# Substitutions in a nanobody against a Sphingomonas DUF4286 protein

Target, a DUF4286 family protein from Sphingomonas: MAKYQLLVVTNPVEGREDEYNDWYDNQHLADVIAMDGYTAAKRYTVTALMGDKPAGTYAAVYEMETEDPITAFESLGKAMDAGTMYISDAMDPVRLSVSLLTPIG

Starting nanobody, numbered sequentially along the chain: QVQLQESGGGLVQAGGSLRLSCAASGRTSSLYAMGWFRQAPGKEREFVAAVRLLLGSTYYADSVKGRFTISRDNAKNTVFLQMNSLKPEDTAVYYCAGLLLLFSVRSERYYPYWGKGTQVTVSS

Predicted starting complex, target first:
């Protein structure tokens, strides 16, 4: 199994930051880690130091162990389609980015 | 920051076919999925079809399976909806929509970007 990381940068909807963080911390991380190919997760706050502003003020990094990380990523969307993964309305659906990190060494 | 422009709507007799196109411009690399929704007069807007742009997985409403086919171009900037065996019940304004994250492709609330719509009218 190859190892990757998924970097997800998101924001709360204005005025709903507590609801967003409660959902993320108390439900969402566990839901993602329960999916095949995901083994761990950690959340971070993002402070912009220089350059263009990042897509959001919160980041989640998911550890992945899989032969096909793109399929593992798309399986999250399929779970949402099937109604088996809850996504809070407190997450901003516009300001976000998702990147796959592949170890160099 | 994504603009969507539909084309290809029109009037067609029942049993006929139409092909809708949706061209995406702007920050299109941020799109995860593109889809089609439709709204008939007096009804709520409903999901028709979607494609996830990374692997090309396609999704259809039960009412259009086997009759409609969604596809995309090689550059992933344009999606198409081939509508065959059209029925009067398919008459609606068809909207192209764009999705940024792996939310459900079936729920319109997750699509931040929308085209202005194109009218499809199927006469009996």
């Amino acid at each position: 199994m190859a190892k990757y990381q998924l970097l997800v940068v998101t924001n709360p909807v204005e005025g709903r930051e507590d609801e967003y963080n409660d959902w993320y911390d108390n439900q969402h991380l566990a839901d993602v880690i329960a999916m095949d190919g995901y083994t761990a997760a950690k959340r971070y706050t993002v402070t912009a130091l220089m350059g263009d502003k990042p897509a959001g003020t919160y980041a989640a990094v998911y550890e992945m162990e899989t032969e096909d990380p793109i399929t593992a990523f798309e399986s999250l969307g399929k779970a949402m389609d099937a109604g088996t993964m809850y996504i809070s309305d407190a997450m901003d659906p516009v300001r976000l980015s998702v990147s796959l990190l592949t170890p160099i060494g | 920051q994504v603009q969507l422009q539909e084309s290809g709507g029109g009037l067609v007799q029942a049993g006929g076919s139409l092909r809708l196109s949706c061209a995406a411009s702007g920050r299109t690399s941020s799109l995860y999925a593109m889809g089609w929704f439709r709204q008939a007069p007096g009804k709520e807007r409903e999901f028709v079809a979607a494609v996830r742009l990374l692997l090309g997985s396609t999704y259809y409403a039960d009412s259009v399976k086997g009759r409609f086919t969604i596809s995309r171009d090689n550059a992933k900037n344009t999606v198409f909806l081939q509508m065959n065996s059209l029925k009067p019940e398919d008459t609606a304004v068809y909207y192209c929509a764009g999705l940024l994250l792996l939310f459900s492709v079936r729920s319109e609330r997750y699509y931040p970007y929308w085209g202005k719509g194109t009218q499809v009218t199927v006469s009996s």

Every structure and outcome here comes from computational prediction, and none has been confirmed by experiment.

## The binder's CDR loops

Round 1. True or false: R52W/F103L/V105I would impair the starting design's predicted recognition of the target?

Prediction: True, recognition would be impaired. Neither design has a reliable pose, so contacts cannot explain this CDR2 and CDR3 change. The starting design remains the reference, the design each round builds on and is compared with.

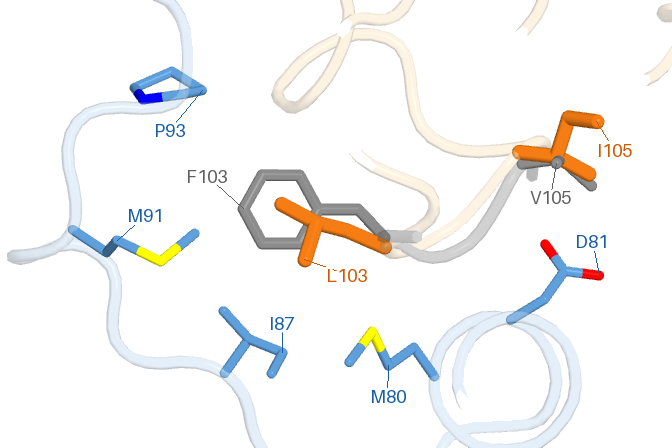
F103L and V105I near target M80, D81, I87, M91 and P93, with old side chains gray, new ones orange and target residues blue. Throughout, dashed lines are the polar contacts of just the one model drawn; some don't hold up in repeat predictions, and the text doesn't count them.

Round 2. Does Y32E/R106P/Y113R do anything to predicted binding?

Prediction: Yes, it weakens it. The substitutions span CDR1 and CDR3, and with the pose still uncertain, none can be singled out. All are dropped.

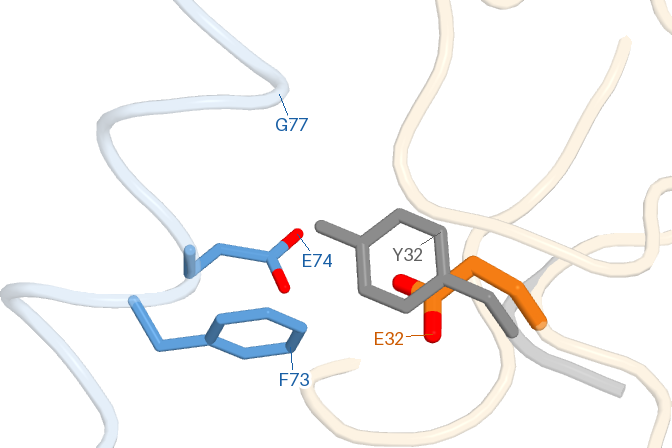
Y32E with target F73, E74 and G77.

Round 3. Does the Y59W variant lose predicted affinity?

Prediction: No, affinity is about preserved. A larger aromatic ring in CDR2 leaves the pose unresolved, and the reference keeps its tyrosine.

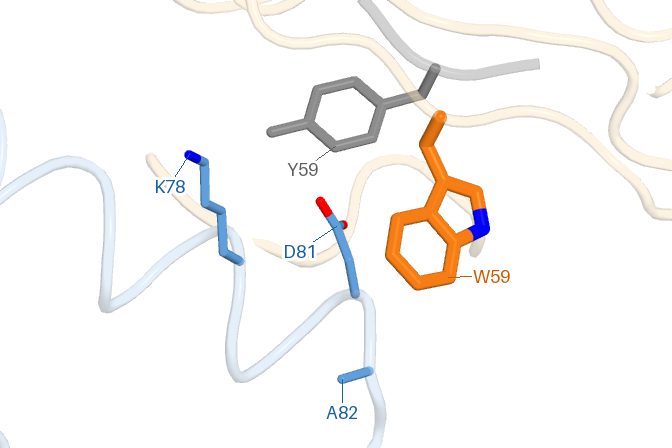
Y59W with target K78, D81 and A82.

Round 4. Does L55M/L102Q/S104E make the nanobody bind better in the model?

Prediction: No, it binds worse. The set alters CDR2 and makes CDR3 more polar, but there are no dependable contacts to interpret. It is discarded.

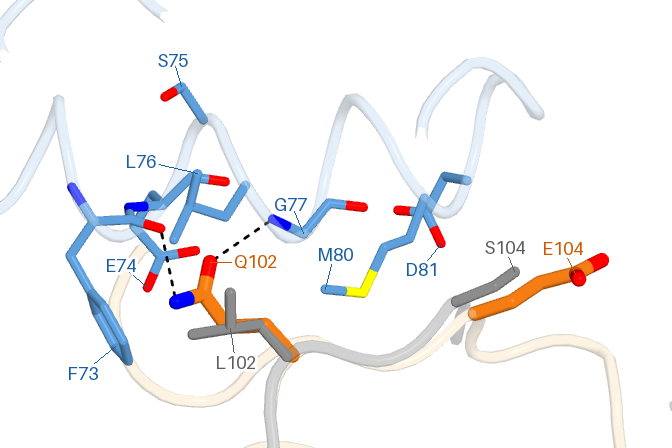
L102Q and S104E with target residues F73 through G77, M80 and D81.

Round 5. Is S107R a good or bad idea for modelled binding?

Prediction: Neither, really. Binding holds about steady. The added positive charge in CDR3 does not settle the pose, and the starting design is still the reference.

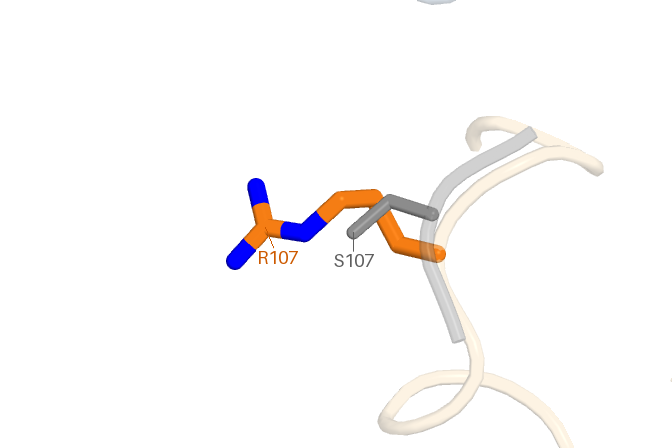
S107R, with no target residue close enough to draw.

## CDR3 and CDR1 at the target surface

Round 6. How does L102S/S104Y/R109D compare with the reference in predicted affinity?

Prediction: It outperforms the reference and replaces it. A credible pose now appears. The binder's Y104 packs against target M80, D81 and P93, while its S102 only grazes target P93 and V94, and its D109 makes no lasting contact. A broad ring plausibly covers methionine and proline better than serine could, though this round cannot divide the credit.

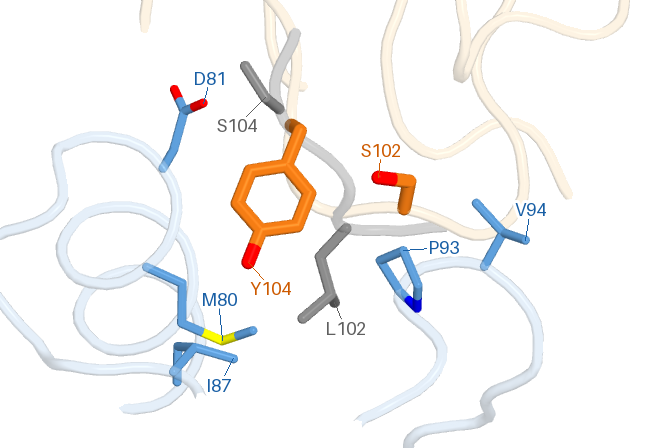
S104Y and L102S with target M80, D81, I87, P93 and V94, the old binder overlaid on the new pose.

Round 7. True or false: Y32N/F103G/Y104P would impair predicted recognition?

Prediction: True, and severely. The pose becomes unreliable, and the set is dropped. Three aromatic side chains go at once: the binder's Y32 lay against target F73 and E74, its F103 against F73, G77 and M80, and its Y104 against M80, D81 and P93. The smaller replacements probably cannot cover that surface.

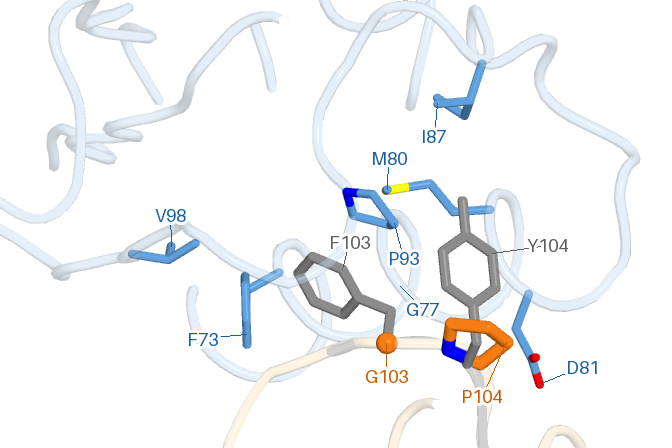
Y104P and F103G overlaid on the earlier pose, with target residues including F73, G77, M80, D81 and P93.

Round 8. Does Y104P alone do anything to predicted binding?

Prediction: Yes, it weakens it greatly. This one substitution is enough to lose the pose. Proline lacks the ring that reached across target M80, D81 and P93, and it constrains the CDR3 backbone; either could matter. Tyrosine stays.

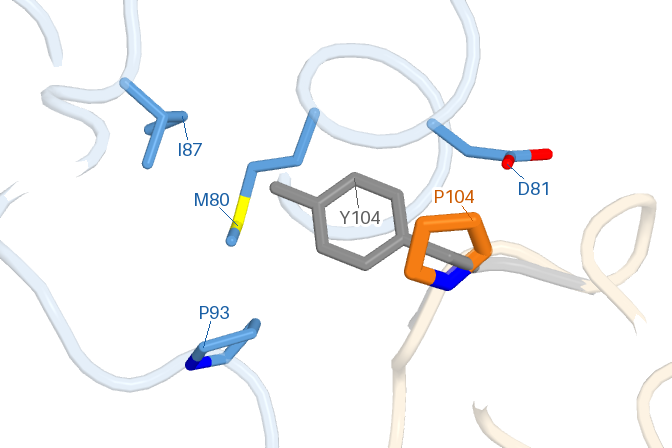
Y104P overlaid on the earlier pose, with target M80, D81, I87 and P93.

Round 9. Does the Y32N variant lose predicted affinity?

Prediction: Yes, much of it, and again no trustworthy pose remains. The binder's Y32 in CDR1 packed against target F73 and E74 and hydrogen-bonded to E74. Asparagine can form hydrogen bonds too, but probably lacks the reach and flat surface to do both jobs. The reference is unchanged.

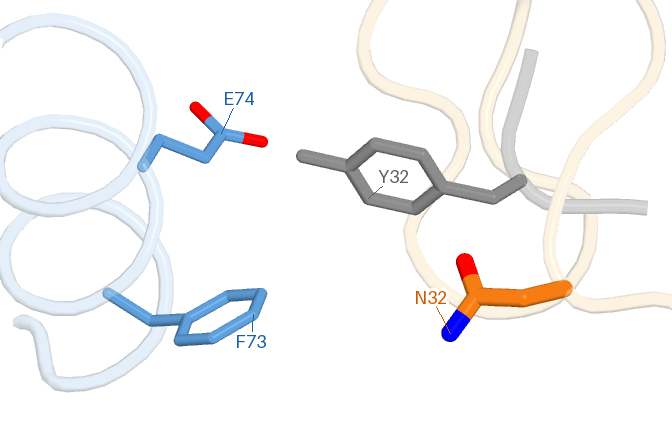
Y32N with target F73 and E74.

## CDR3 positions 107 and 109

Round 10. Does S107R make the current reference bind better in the model?

Prediction: Yes, binding goes up sharply, and the variant becomes the reference. Neither serine nor arginine holds a steady contact with the target. Instead, the binder's L101 gains backbone-to-backbone hydrogen bonds with target R95 and L96 and packs against R95, suggesting an indirect effect on the shape of CDR3. The same substitution was neutral in round 5, so its value depends on the surrounding sequence.

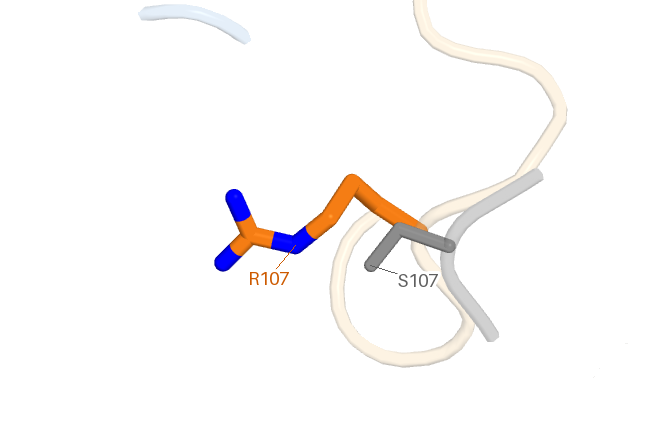
S107R, with no target residue near enough to show.

Round 11. Is D109R a good or bad idea for modelled binding?

Prediction: A bad idea; binding drops steeply, and D109 is kept. Neither side chain steadily touches the target. Yet restoring the original arginine costs the binder's L101 its hydrogen bond and packing with target R95, and its Y32 the packing on target E74. Aspartate may help organize an arginine-rich loop, but the contacts do not show how.

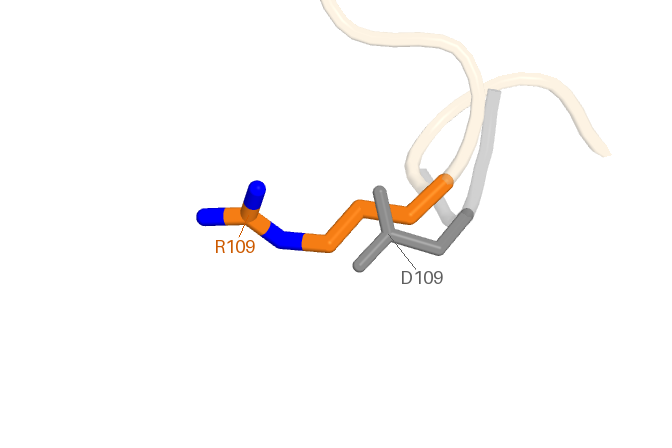
D109R, with no target residue within drawing range.

## CDR3 along the target's P93–L96 loop

Round 12. How does L101G compare with the reference in predicted affinity?

Prediction: It outperforms the reference and is carried forward. Glycine gives up leucine's packing on target R95 and L96 but keeps both backbone hydrogen bonds, and the binder's R52 gains packing on target K78. The useful part of position 101 seems to be its backbone, which may settle more easily without leucine.

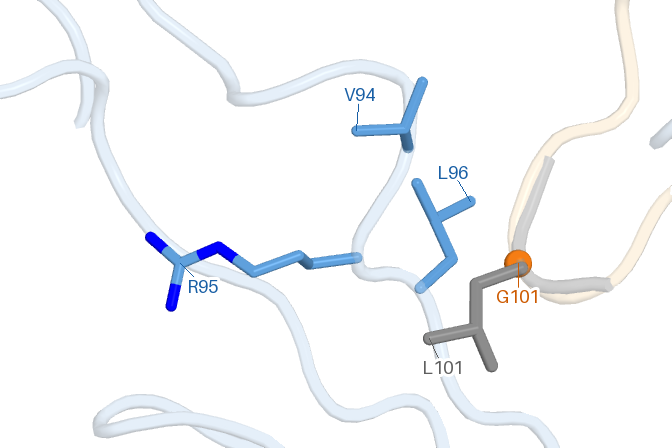
L101G with target V94, R95 and L96.

Round 13. True or false: G101D would impair predicted recognition?

Prediction: False; recognition stays about steady. Aspartate keeps both backbone hydrogen bonds, packs on target V94 and R95, and adds a hydrogen bond to the R95 backbone. The binder's R52 loses its packing on target K78. A side chain evidently fits here, but the extra contacts bring no net gain, so glycine stays.

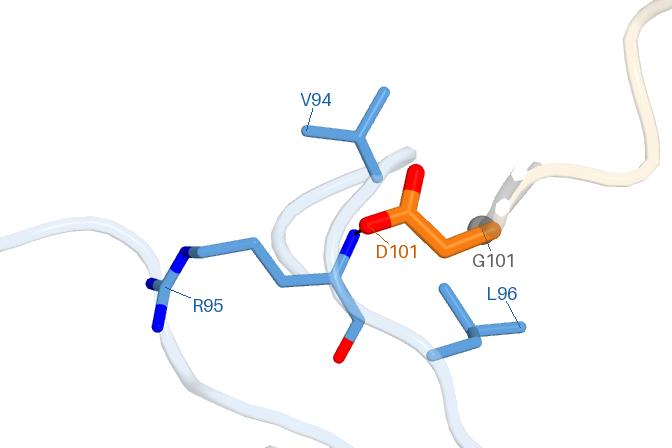
G101D with target V94, R95 and L96.

## CDR2 and CDR3 between the target's helix and loop

Round 14. Does G101L/S102L/Y104R do anything to predicted binding?

Prediction: Yes, it weakens it greatly, and the set is dropped. The binder's position 101 loses its backbone bonds to target R95 and L96. Its S102 had hydrogen-bonded to the target's P93 backbone and packed on V94, whereas leucine sits against target F73, L76, G77 and M80. The binder's R104 trades tyrosine's packing for a backbone hydrogen bond to target D81 and a salt bridge with D89. CDR3 appears to slip out of alignment, though no single substitution can be blamed.

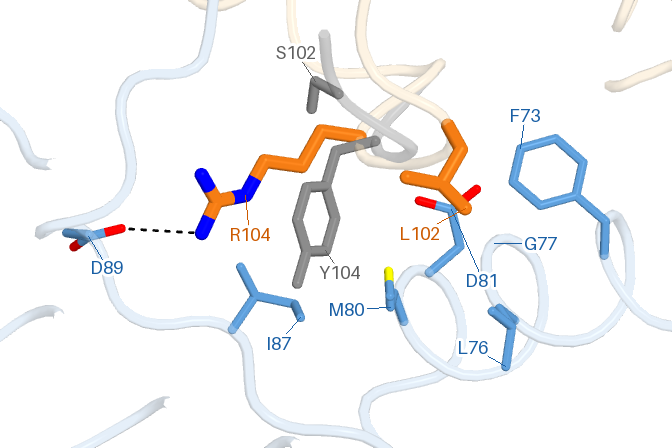
S102L and Y104R with target residues including F73, M80, D81 and D89, the old binder overlaid on the new pose.

Round 15. Does the R52H/G101A/Y110D variant lose predicted affinity?

Prediction: Yes, a great deal, so the reference stands. The binder's R52 packed on target E74 and K78 and formed a salt bridge with D81; the shorter, mostly uncharged histidine holds no steady contact. The binder's A101 touches target L96 without the backbone bonds, and its D110 keeps tyrosine's contact with target V94 but not P93. Its Y32 also lets go of target E74. Any of these losses could contribute.

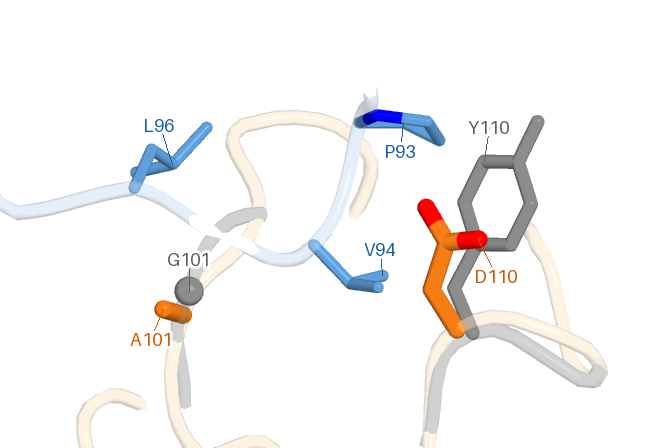
G101A and Y110D with target P93, V94 and L96.

Round 16. Does Y104P make the current reference bind better in the model?

Prediction: No, it binds far worse and is not kept. This time a pose survives, but shifted. Proline packs on target M80 and I87, giving up tyrosine's contacts with D81 and P93, and the binder's G101 loses both backbone bonds to target R95 and L96. The tyrosine therefore seems to help position the rest of CDR3.

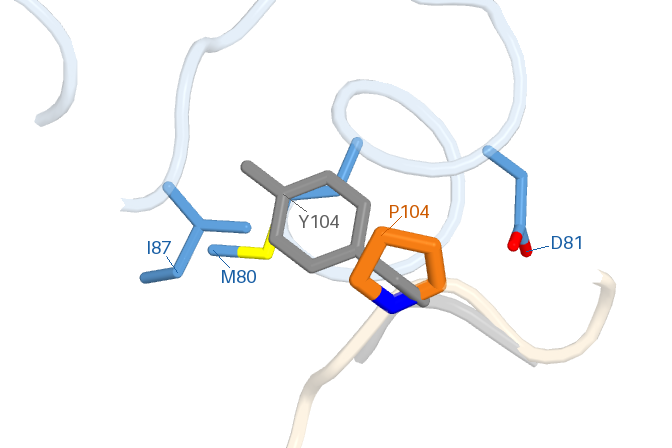
Y104P with target M80, D81 and I87, the old binder overlaid on the new pose.

## The whole interface

The best design is the reference from round 12, carrying L101G/L102S/S104Y/S107R/R109D. It has a confidently modelled interface and is predicted to bind far better than the start.

Final sequence: QVQLQESGGGLVQAGGSLRLSCAASGRTSSLYAMGWFRQAPGKEREFVAAVRLLLGSTYYADSVKGRFTISRDNAKNTVFLQMNSLKPEDTAVYYCAGLLGSFYVRREDYYPYWGKGTQVTVSS

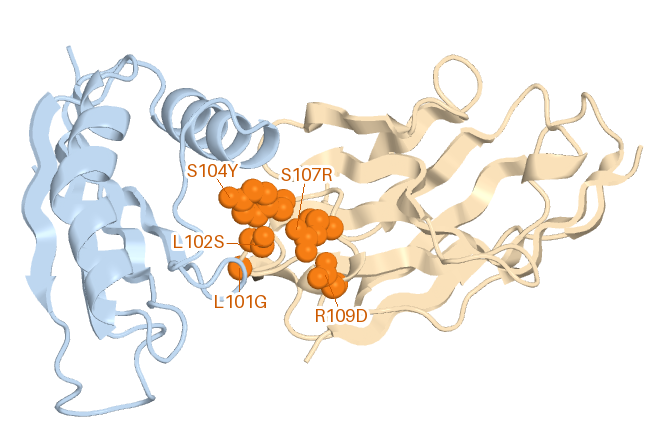
The final complex, with the target pale blue, the binder pale orange and side chains that differ from the start as orange spheres.

What does this target want from a binder?

The predictions favor aromatic cover along its helical surface: binder Y32 on target F73 and E74, and binder Y104 across target M80, D81 and P93. Single substitutions support both. The binder's F103 lies on target F73, G77, M80 and L96, and its Y110 on P93 and V94, though neither was changed alone.

At the target's loop, the predictions favor backbone pairing between binder position 101 and target R95 and L96, with glycine or aspartate preferred to leucine. Beside it, the binder's small, polar S102 bonds to the target's P93 backbone. In the final model, binder R52 and R106 also form salt bridges with target D81, binder L54 and L55 pack along the I70–E74 stretch of the target's helix, and binder S57 hydrogen-bonds to target K78. Their separate contributions are untested.

Binder R107 and D109 are favored together despite making no steady target contact, probably because they shape CDR3. The predictions argue against asparagine at 32, proline at 104, arginine at 109, and changes that break the backbone pairing at 101, even when new contacts appear elsewhere.